Client: My target is a VRR-NUC domain-containing protein from Sporomusa. The site spans a helical surface and neighbouring loops, including the C-terminal tail.

Target: MDNFLRIQKQPEPSETEILRGIRQYLQIHGWFVIRHHQGLGSHKGLSDLTAIRNGVTVYIEVKKPKGYQSSAQKKFQADVEVHGARYILAKGIEDIKCLCDRVG

Starting nanobody: QVQLQESGGGLVQAGGSLRLSCAASGTIGRIIIMGWYRQAPGKERELVASIILGILPNYADSVKGRFTISRDNAKNTVYLQMNSLKPEDTAVYYCAVEVYSRGRGGKSYDYWGQGTQVTVSS

This is the structural model for those sequences.
């Protein structure tokens, strides 16, 4: 049934939907992906995801296209990068495709 | 090898609609992204819309609210509904897919269609 075309326009994906797509895409490409939930005792500014493959650790903060990092998130990024980890601010799949092996 | 069969292009007046279709066949791996790119004369090829795992759409800013991408997973077919067409939408539209295969070291492969012309007259 093709109700989207008759009734209403497709809405923009939410941050949660973008995060789920990124997580699934990375998992398919062999990354071990950890979803973080902020709570008491969490590191301030902790990214949404951590992805690990072959000894490489990448912290991934997910934002909508017009979203921005908080000051705590910027400090977290600086801290992990100083210690040799990679950090990506991802607004969609295109921002993380560089993490995946591609042919052609 | 993956083969892509595009259809649905043509000539339409500004404000009109077209629906593009692309059927993928011969898949050896898992199709994880299907999408549409376009290239106007003298311009670089640009993403129009893509859909990941049949559920997560992504659109270029220039087409948001006018174009809708969808996928029929059972048929490995992607559709692009193009409404409120403008002369600047005139281009060759290319279907593209990303296929992931564990049997080849866990790599992704991109396949492209031959393109279908969309012409929007004023």
């Amino acid at each position: 049934m093709d109700n989207f075309l008759r009734i209403q326009k497709q809405p923009e994906p939410s941050e949660t939907e973008i995060l789920r797509g990124i997580r699934q895409y990375l998992q398919i490409h062999g990354w071990f992906v950890i979803r973080h939930h902020q709570g008491l005792g969490s590191h301030k500014g902790l990214s949404d995801l951590t992805a690990i493959r072959n000894g490489v650790t990448v912290y991934i903060e997910v934002k909508k296209p017009k979203g921005y990092q908080s000051s705590a998130q910027k400090k977290f990024q600086a801290d992990v990068e100083v210690h040799g980890a990679r950090y990506i601010l991802a607004k969609g799949i295109e921002d993380i495709k560089c993490l995946c092996d591609r042919v052609g | 090898q993956v083969q892509l069969q595009e259809s649905g292009g043509g000539l339409v007046q500004a404000g009109g609609s077209l629906r593009l279709s692309c059927a993928a066949s011969g898949t050896i791996g898992r199709i994880i992204i299907m999408g549409w790119y376009r290239q106007a004369p003298g311009k670089e090829r640009e993403l129009v819309a893509s859909i990941i795992l049949g559920i997560l759409p992504n659109y270029a800013d220039s087409v948001k609210g006018r174009f809708t991408i969808s996928r029929d997973n059972a048929k490995n077919t992607v559709y692009l509904q193009m409404n409120s067409l403008k002369p600047e939408d005139t281009a060759v539209y290319y279907c593209a897919v990303e296929v992931y295969s564990r049997g080849r070291g866990g790599k992704s492969y991109d396949y492209w269609g031959q393109g279908t012309q969309v012409t929007v007259s004023s």

Consultant: Every structure here, and every gain, loss or tie, is computed rather than measured. Numbering runs sequentially along each chain, without an antibody scheme. Each step modifies the incumbent, the best design so far, and only improvements carry forward.

Client: How would you classify the L53V+E98Q+D110S variant?

Consultant: Affinity-reducing, by prediction. In the incumbent, L53 rests against target Q24 and I28, while CDR3's E98 and D110 both form salt bridges with target R102. Losing both charges may hurt, but the variant has no reliable pose, and the substitutions cannot be separated.

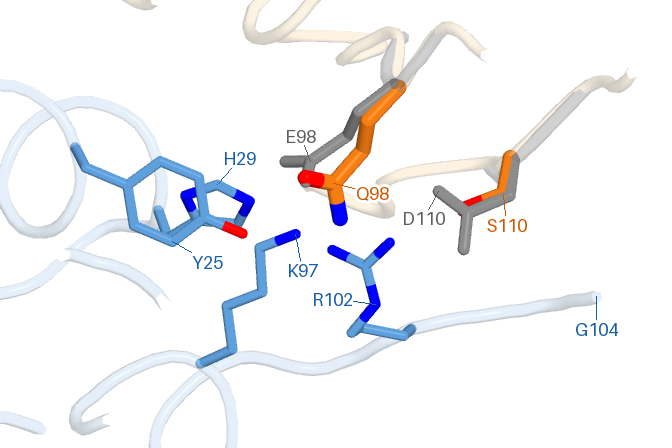
E98Q+D110S overlaid on the earlier pose near target Y25, H29 and R102, with old side chains gray, new ones orange and target residues blue. Dashes in these pictures mark polar contacts in a single prediction; a bond that most other predictions lack is treated as absent in the text.

Client: Does Y109T favour binding or disfavour it?

Consultant: Neither, the predictions suggest, so Y109 stays. It touches target V103. The ring may be dispensable, though threonine's placement is uncertain.

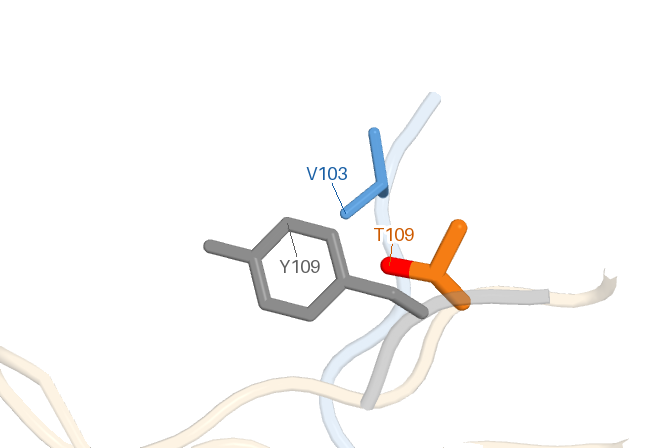
Y109T beside target V103.

Client: Which direction does affinity move with E98D?

Consultant: Downward, as modelled. Besides pairing with target R102, E98 hydrogen-bonds to target Y25 and H29. Aspartate keeps the charge but is one carbon shorter, so reach probably matters.

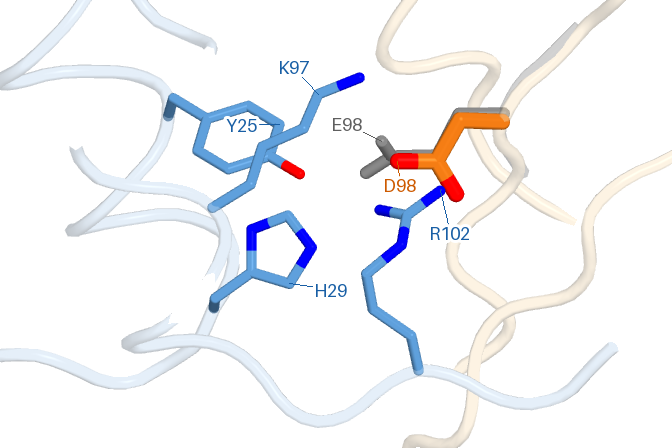
E98D overlaid on the earlier pose near target Y25, H29 and R102.

Client: How does Y109M classify?

Consultant: As reducing predicted affinity. Methionine could in principle replace tyrosine against the nonpolar target V103, yet it fares worse where threonine ties. The contacts do not explain this.

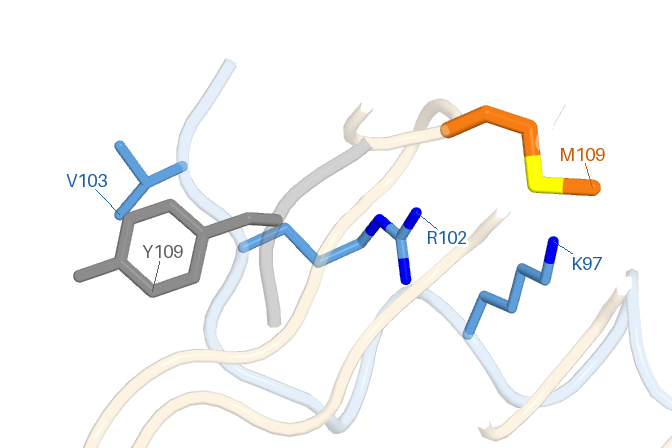
Y109M overlaid on the earlier pose near target R102 and V103.

Client: Is binding favoured by P57V+S108N+D110W?

Consultant: Disfavoured, computationally. Binder P57 only grazes target Q10 and P13, but S108 hydrogen-bonds to target H29 and pairs backbone to backbone with target D101 and V103. Enlarging that serine or losing D110's salt bridge could disturb the hold on the tail.

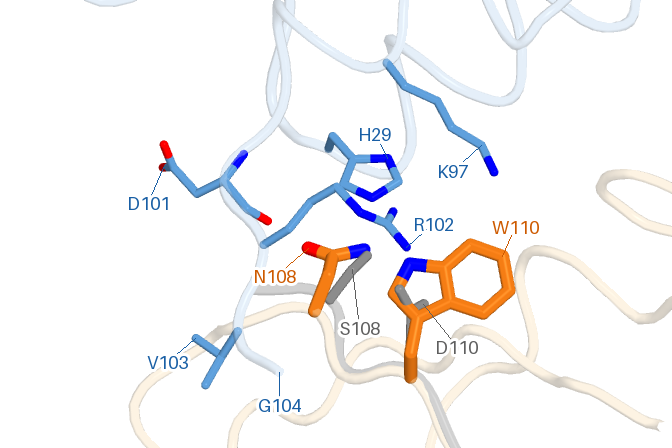
S108N+D110W overlaid on the earlier pose near target H29, D101, R102 and V103.

Client: Where does affinity go with S108M?

Consultant: Down, by prediction. Methionine lacks the hydroxyl suited to target H29 and may crowd the closely paired backbones, although no dependable pose confirms it.

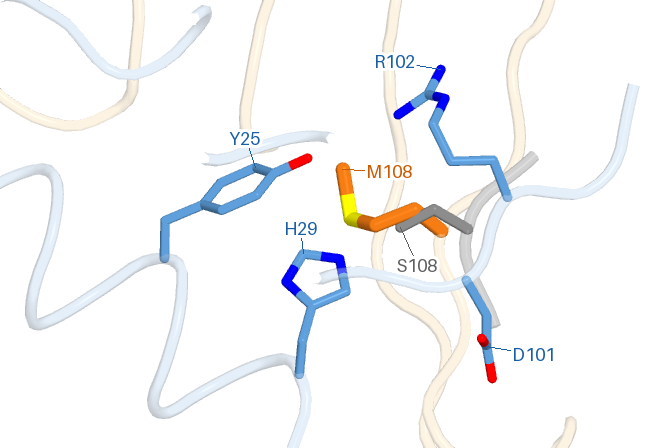
S108M near target Y25, H29, D101 and R102.

Client: Is Y100F enhancing, reducing or neutral?

Consultant: Neutral for predicted affinity, so it is not kept. The CDR3 ring still lies against target I28 and H29, but loses its hydrogen bond to the backbone of target I28. Elsewhere, some packing on target I18, Y25 and R102 disappears.

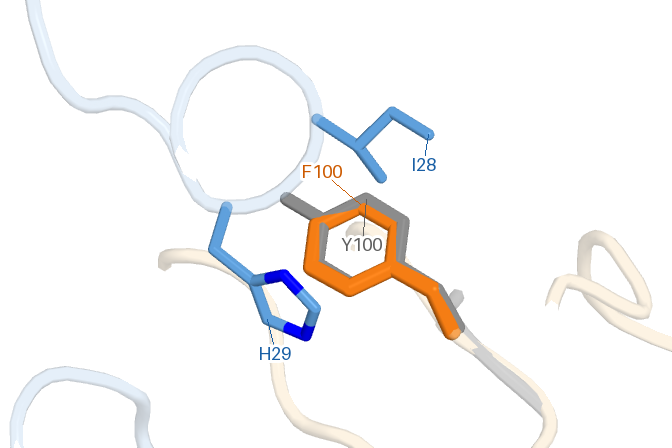
Y100F beside target I28 and H29.

Client: Does I28S+I55R+D110I in the binder favour binding?

Consultant: It does, as modelled, and becomes the incumbent. Binder position 28 makes no lasting contact either way, and position 55 loses a faint touch on target Q24. I110 trades the salt bridge for packing against target R102 and G104, plus a backbone hydrogen bond with target V103. Framework L47 also meets target E94, while some packing elsewhere is lost. Longer pairing with the tail may help, but no substitution can take sole credit.

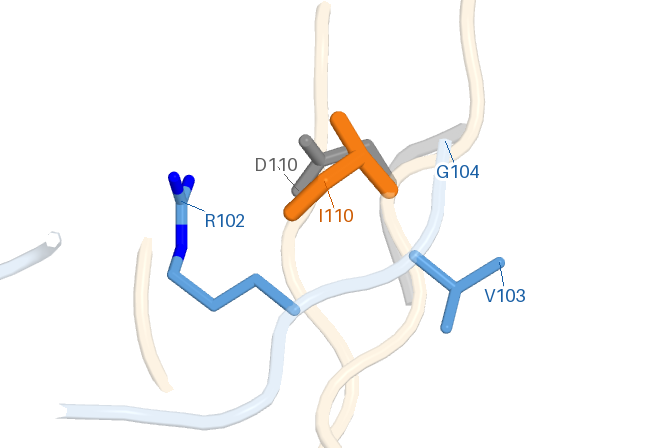
D110I beside target R102, V103 and G104.

Client: Which way does affinity move with I52A+L56I+Y109N?

Consultant: Sharply downward, by prediction. In CDR2, I52 contacts target I93 and L56 contacts target P13 and E17; in CDR3, Y109 meets target V103. Shrinking, reshaping and making these side chains more polar, respectively, may cost too much packing.

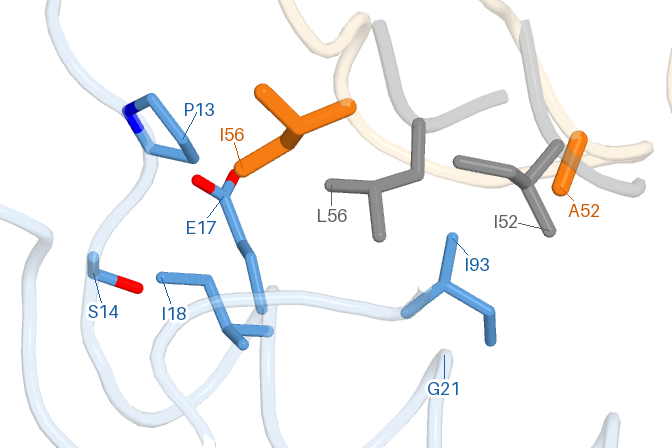
I52A+L56I overlaid on the earlier pose near target P13, E17 and I93.

Client: How would you class S108L?

Consultant: Strongly affinity-reducing, as computed. Like methionine, leucine adds bulk and cannot replace serine's hydrogen bond to target H29. This spot appears to need something small and polar.

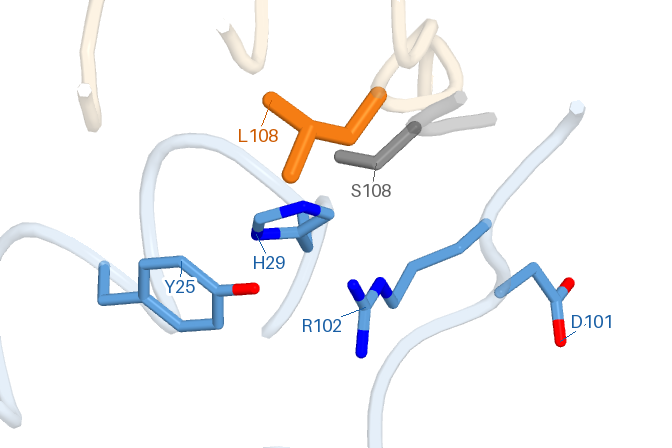
S108L near target Y25, H29, D101 and R102.

Client: Does E98T help binding or hinder it?

Consultant: It is predicted to hinder it greatly. Threonine is short and uncharged, so it cannot keep the salt bridge to target R102 and probably misses target Y25.

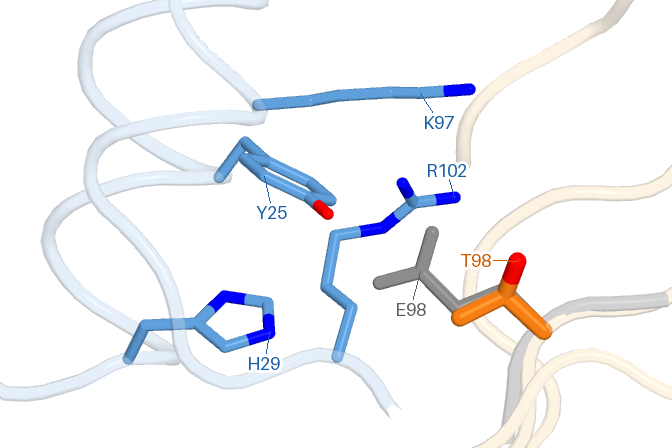
E98T overlaid on the earlier pose near target Y25 and R102.

Client: Where does I32S+I33F+I110S take affinity?

Consultant: Far lower, as modelled. CDR1's I32 and I33 sit against target Y25, with I32 also reaching target I28, and I110 lines the target's tail. The serines remove nonpolar surface and phenylalanine may crowd, but the new arrangement is unresolved.

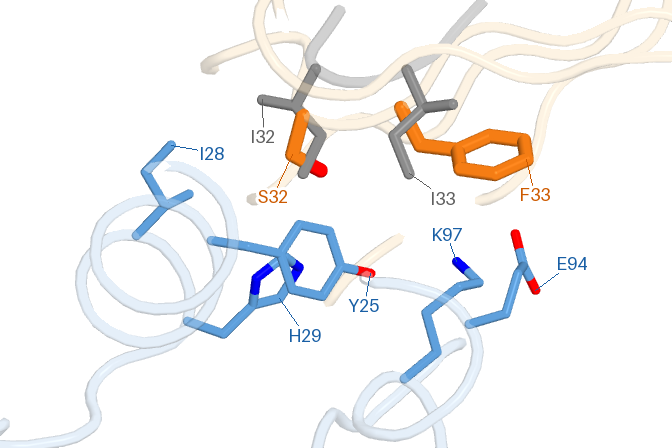
I32S+I33F near target Y25, I28 and H29.

Client: What class does I32L+L56I+I110D fall into?

Consultant: Neutral, by prediction, so the incumbent stands. L32 preserves contact with target Y25 and I28, I56 keeps target P13 but loses E17, and D110 exchanges its predecessor's packing and backbone bond for the salt bridge to target R102. Other contacts come and go. The tie cautions against treating I110 as essential.

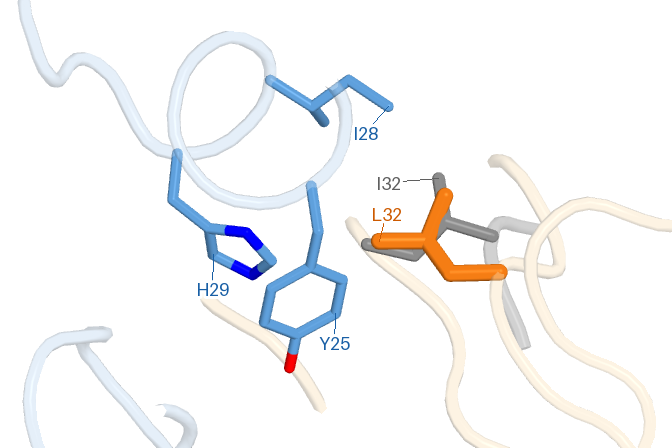
I32L beside target Y25, I28 and H29.

Client: On this incumbent, does Y100F favour binding?

Consultant: It favours predicted binding and is carried forward. Again the ring stays against target I28 and H29 while the hydrogen bond goes. The same substitution ties on the starting design, so background seems to matter, though the contacts do not show why.

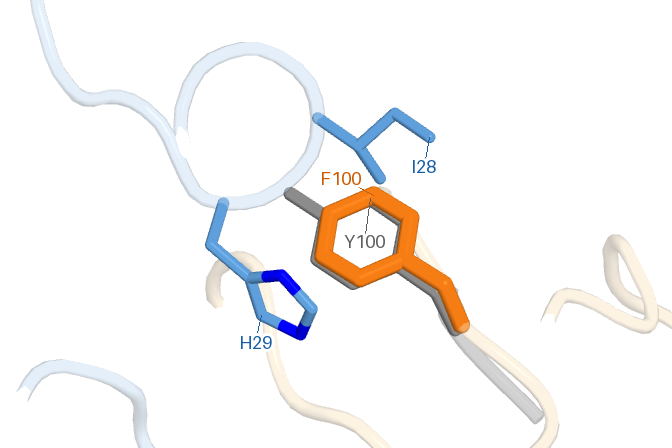
Y100F beside target I28 and H29.

Client: Which direction does affinity take with R30W+F100L+Y109A?

Consultant: Steeply downward, as computed. Binder R30 only brushes target I28, whereas F100 covers target I28 and H29, and Y109 meets target V103. Removing both rings may strip useful packing, or the tryptophan may not fit.

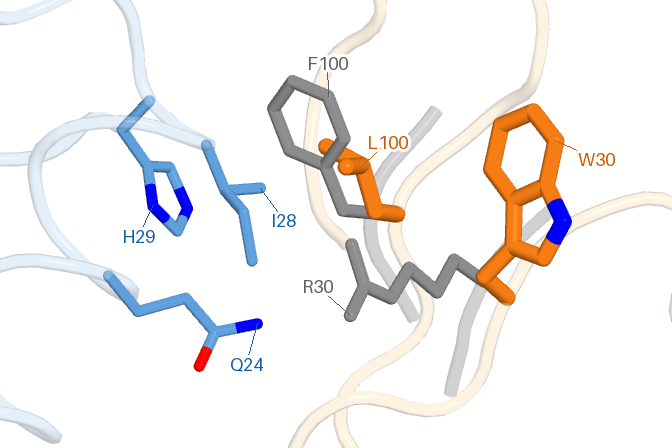
R30W+F100L overlaid on the earlier pose near target Q24, I28 and H29.

Client: How do you classify L56N+Y109D+I110L?

Consultant: As greatly reducing predicted affinity. L56 lies against target P13, E17 and I18, while Y109 and I110 hold the target's tail. Polar replacements probably suit those contacts poorly, and leucine branches differently, but no trustworthy pose settles the cause.

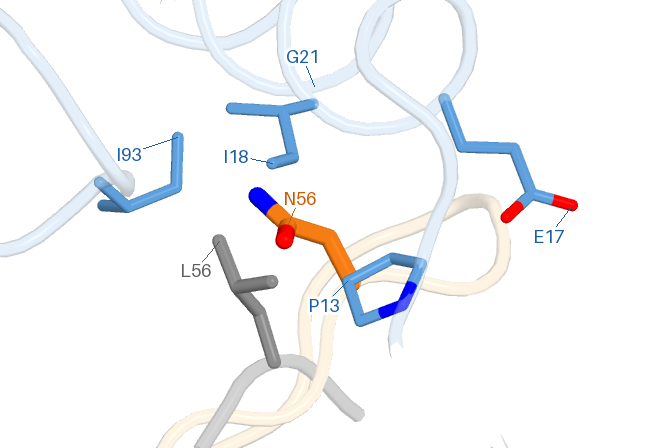
L56N near target P13, E17 and I18.

Client: Does I110F favour binding or disfavour it?

Consultant: Disfavours it, as modelled. The backbone bond with target V103 survives, but packing against target R102 and G104 is lost. New contacts elsewhere, with target Q10 and K97, apparently do not compensate.

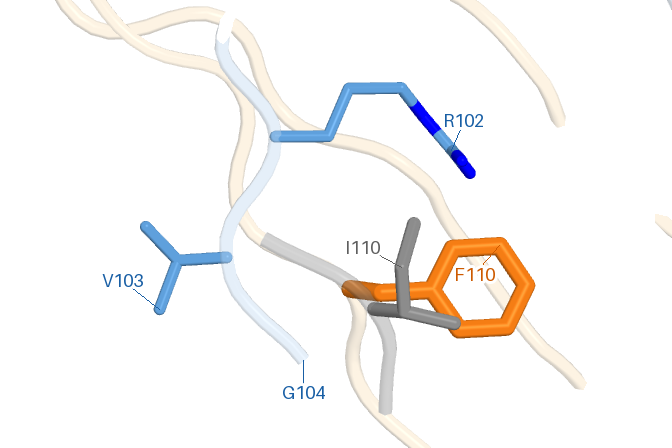
I110F beside target R102, V103 and G104.

Client: Which way does affinity go with I52F?

Consultant: Strongly upward, by prediction, giving a new incumbent. Isoleucine reaches only target I93; phenylalanine keeps that contact and adds target G21, Q24, Y25 and I28. The ring plausibly fills space between helices, where glycine's lack of a side chain leaves room.

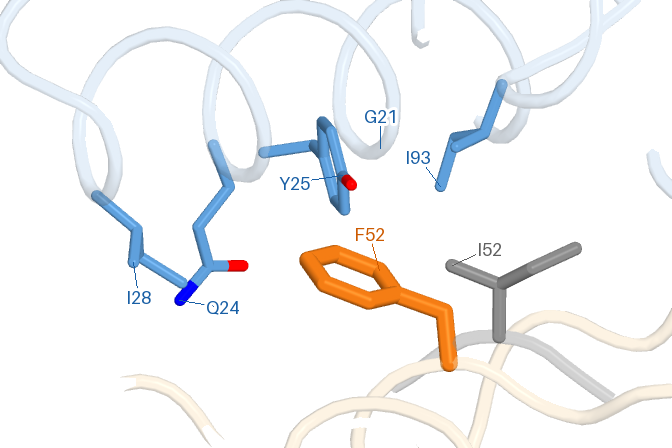
I52F among target G21, Q24, Y25, I28 and I93.

Client: Which design is best overall?

Consultant: The one carrying I28S+I52F+I55R+Y100F+D110I. It is predicted to bind far better than the start, with a confidently modelled interface.

Final nanobody: QVQLQESGGGLVQAGGSLRLSCAASGTSGRIIIMGWYRQAPGKERELVASIFLGRLPNYADSVKGRFTISRDNAKNTVYLQMNSLKPEDTAVYYCAVEVFSRGRGGKSYIYWGQGTQVTVSS

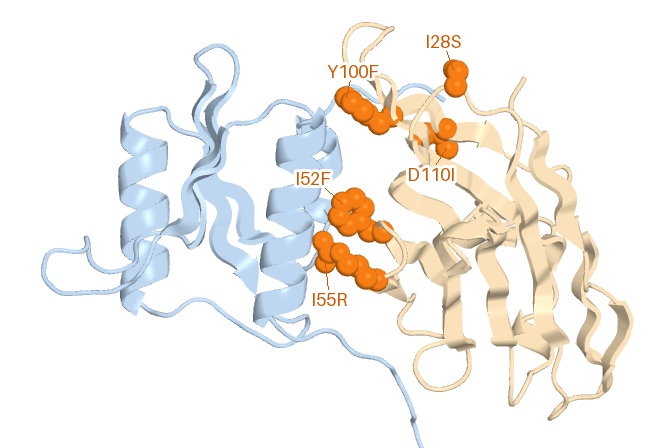
The final complex, with the target pale blue, the binder pale orange and side chains that differ from the start as orange spheres.

Client: What does this target want from a binder?

Consultant: The predictions favour nonpolar cover around target Y25 and I28: phenylalanine at binder positions 52 and 100, with aliphatic side chains at 32 and 33. Position 52 gives the clearest gain. They also favour glutamate at 98, with the length and charge to reach target Y25 and R102, and a small serine at 108 that bonds to target H29 while its backbone pairs with the tail. Isoleucine suits binder position 110, though aspartate ties in one combination.

They argue against shortening 98, enlarging 108, and placing methionine at 109 or phenylalanine at 110. Combinations that make several packing residues smaller or more polar also fare badly, although the individual costs remain unknown.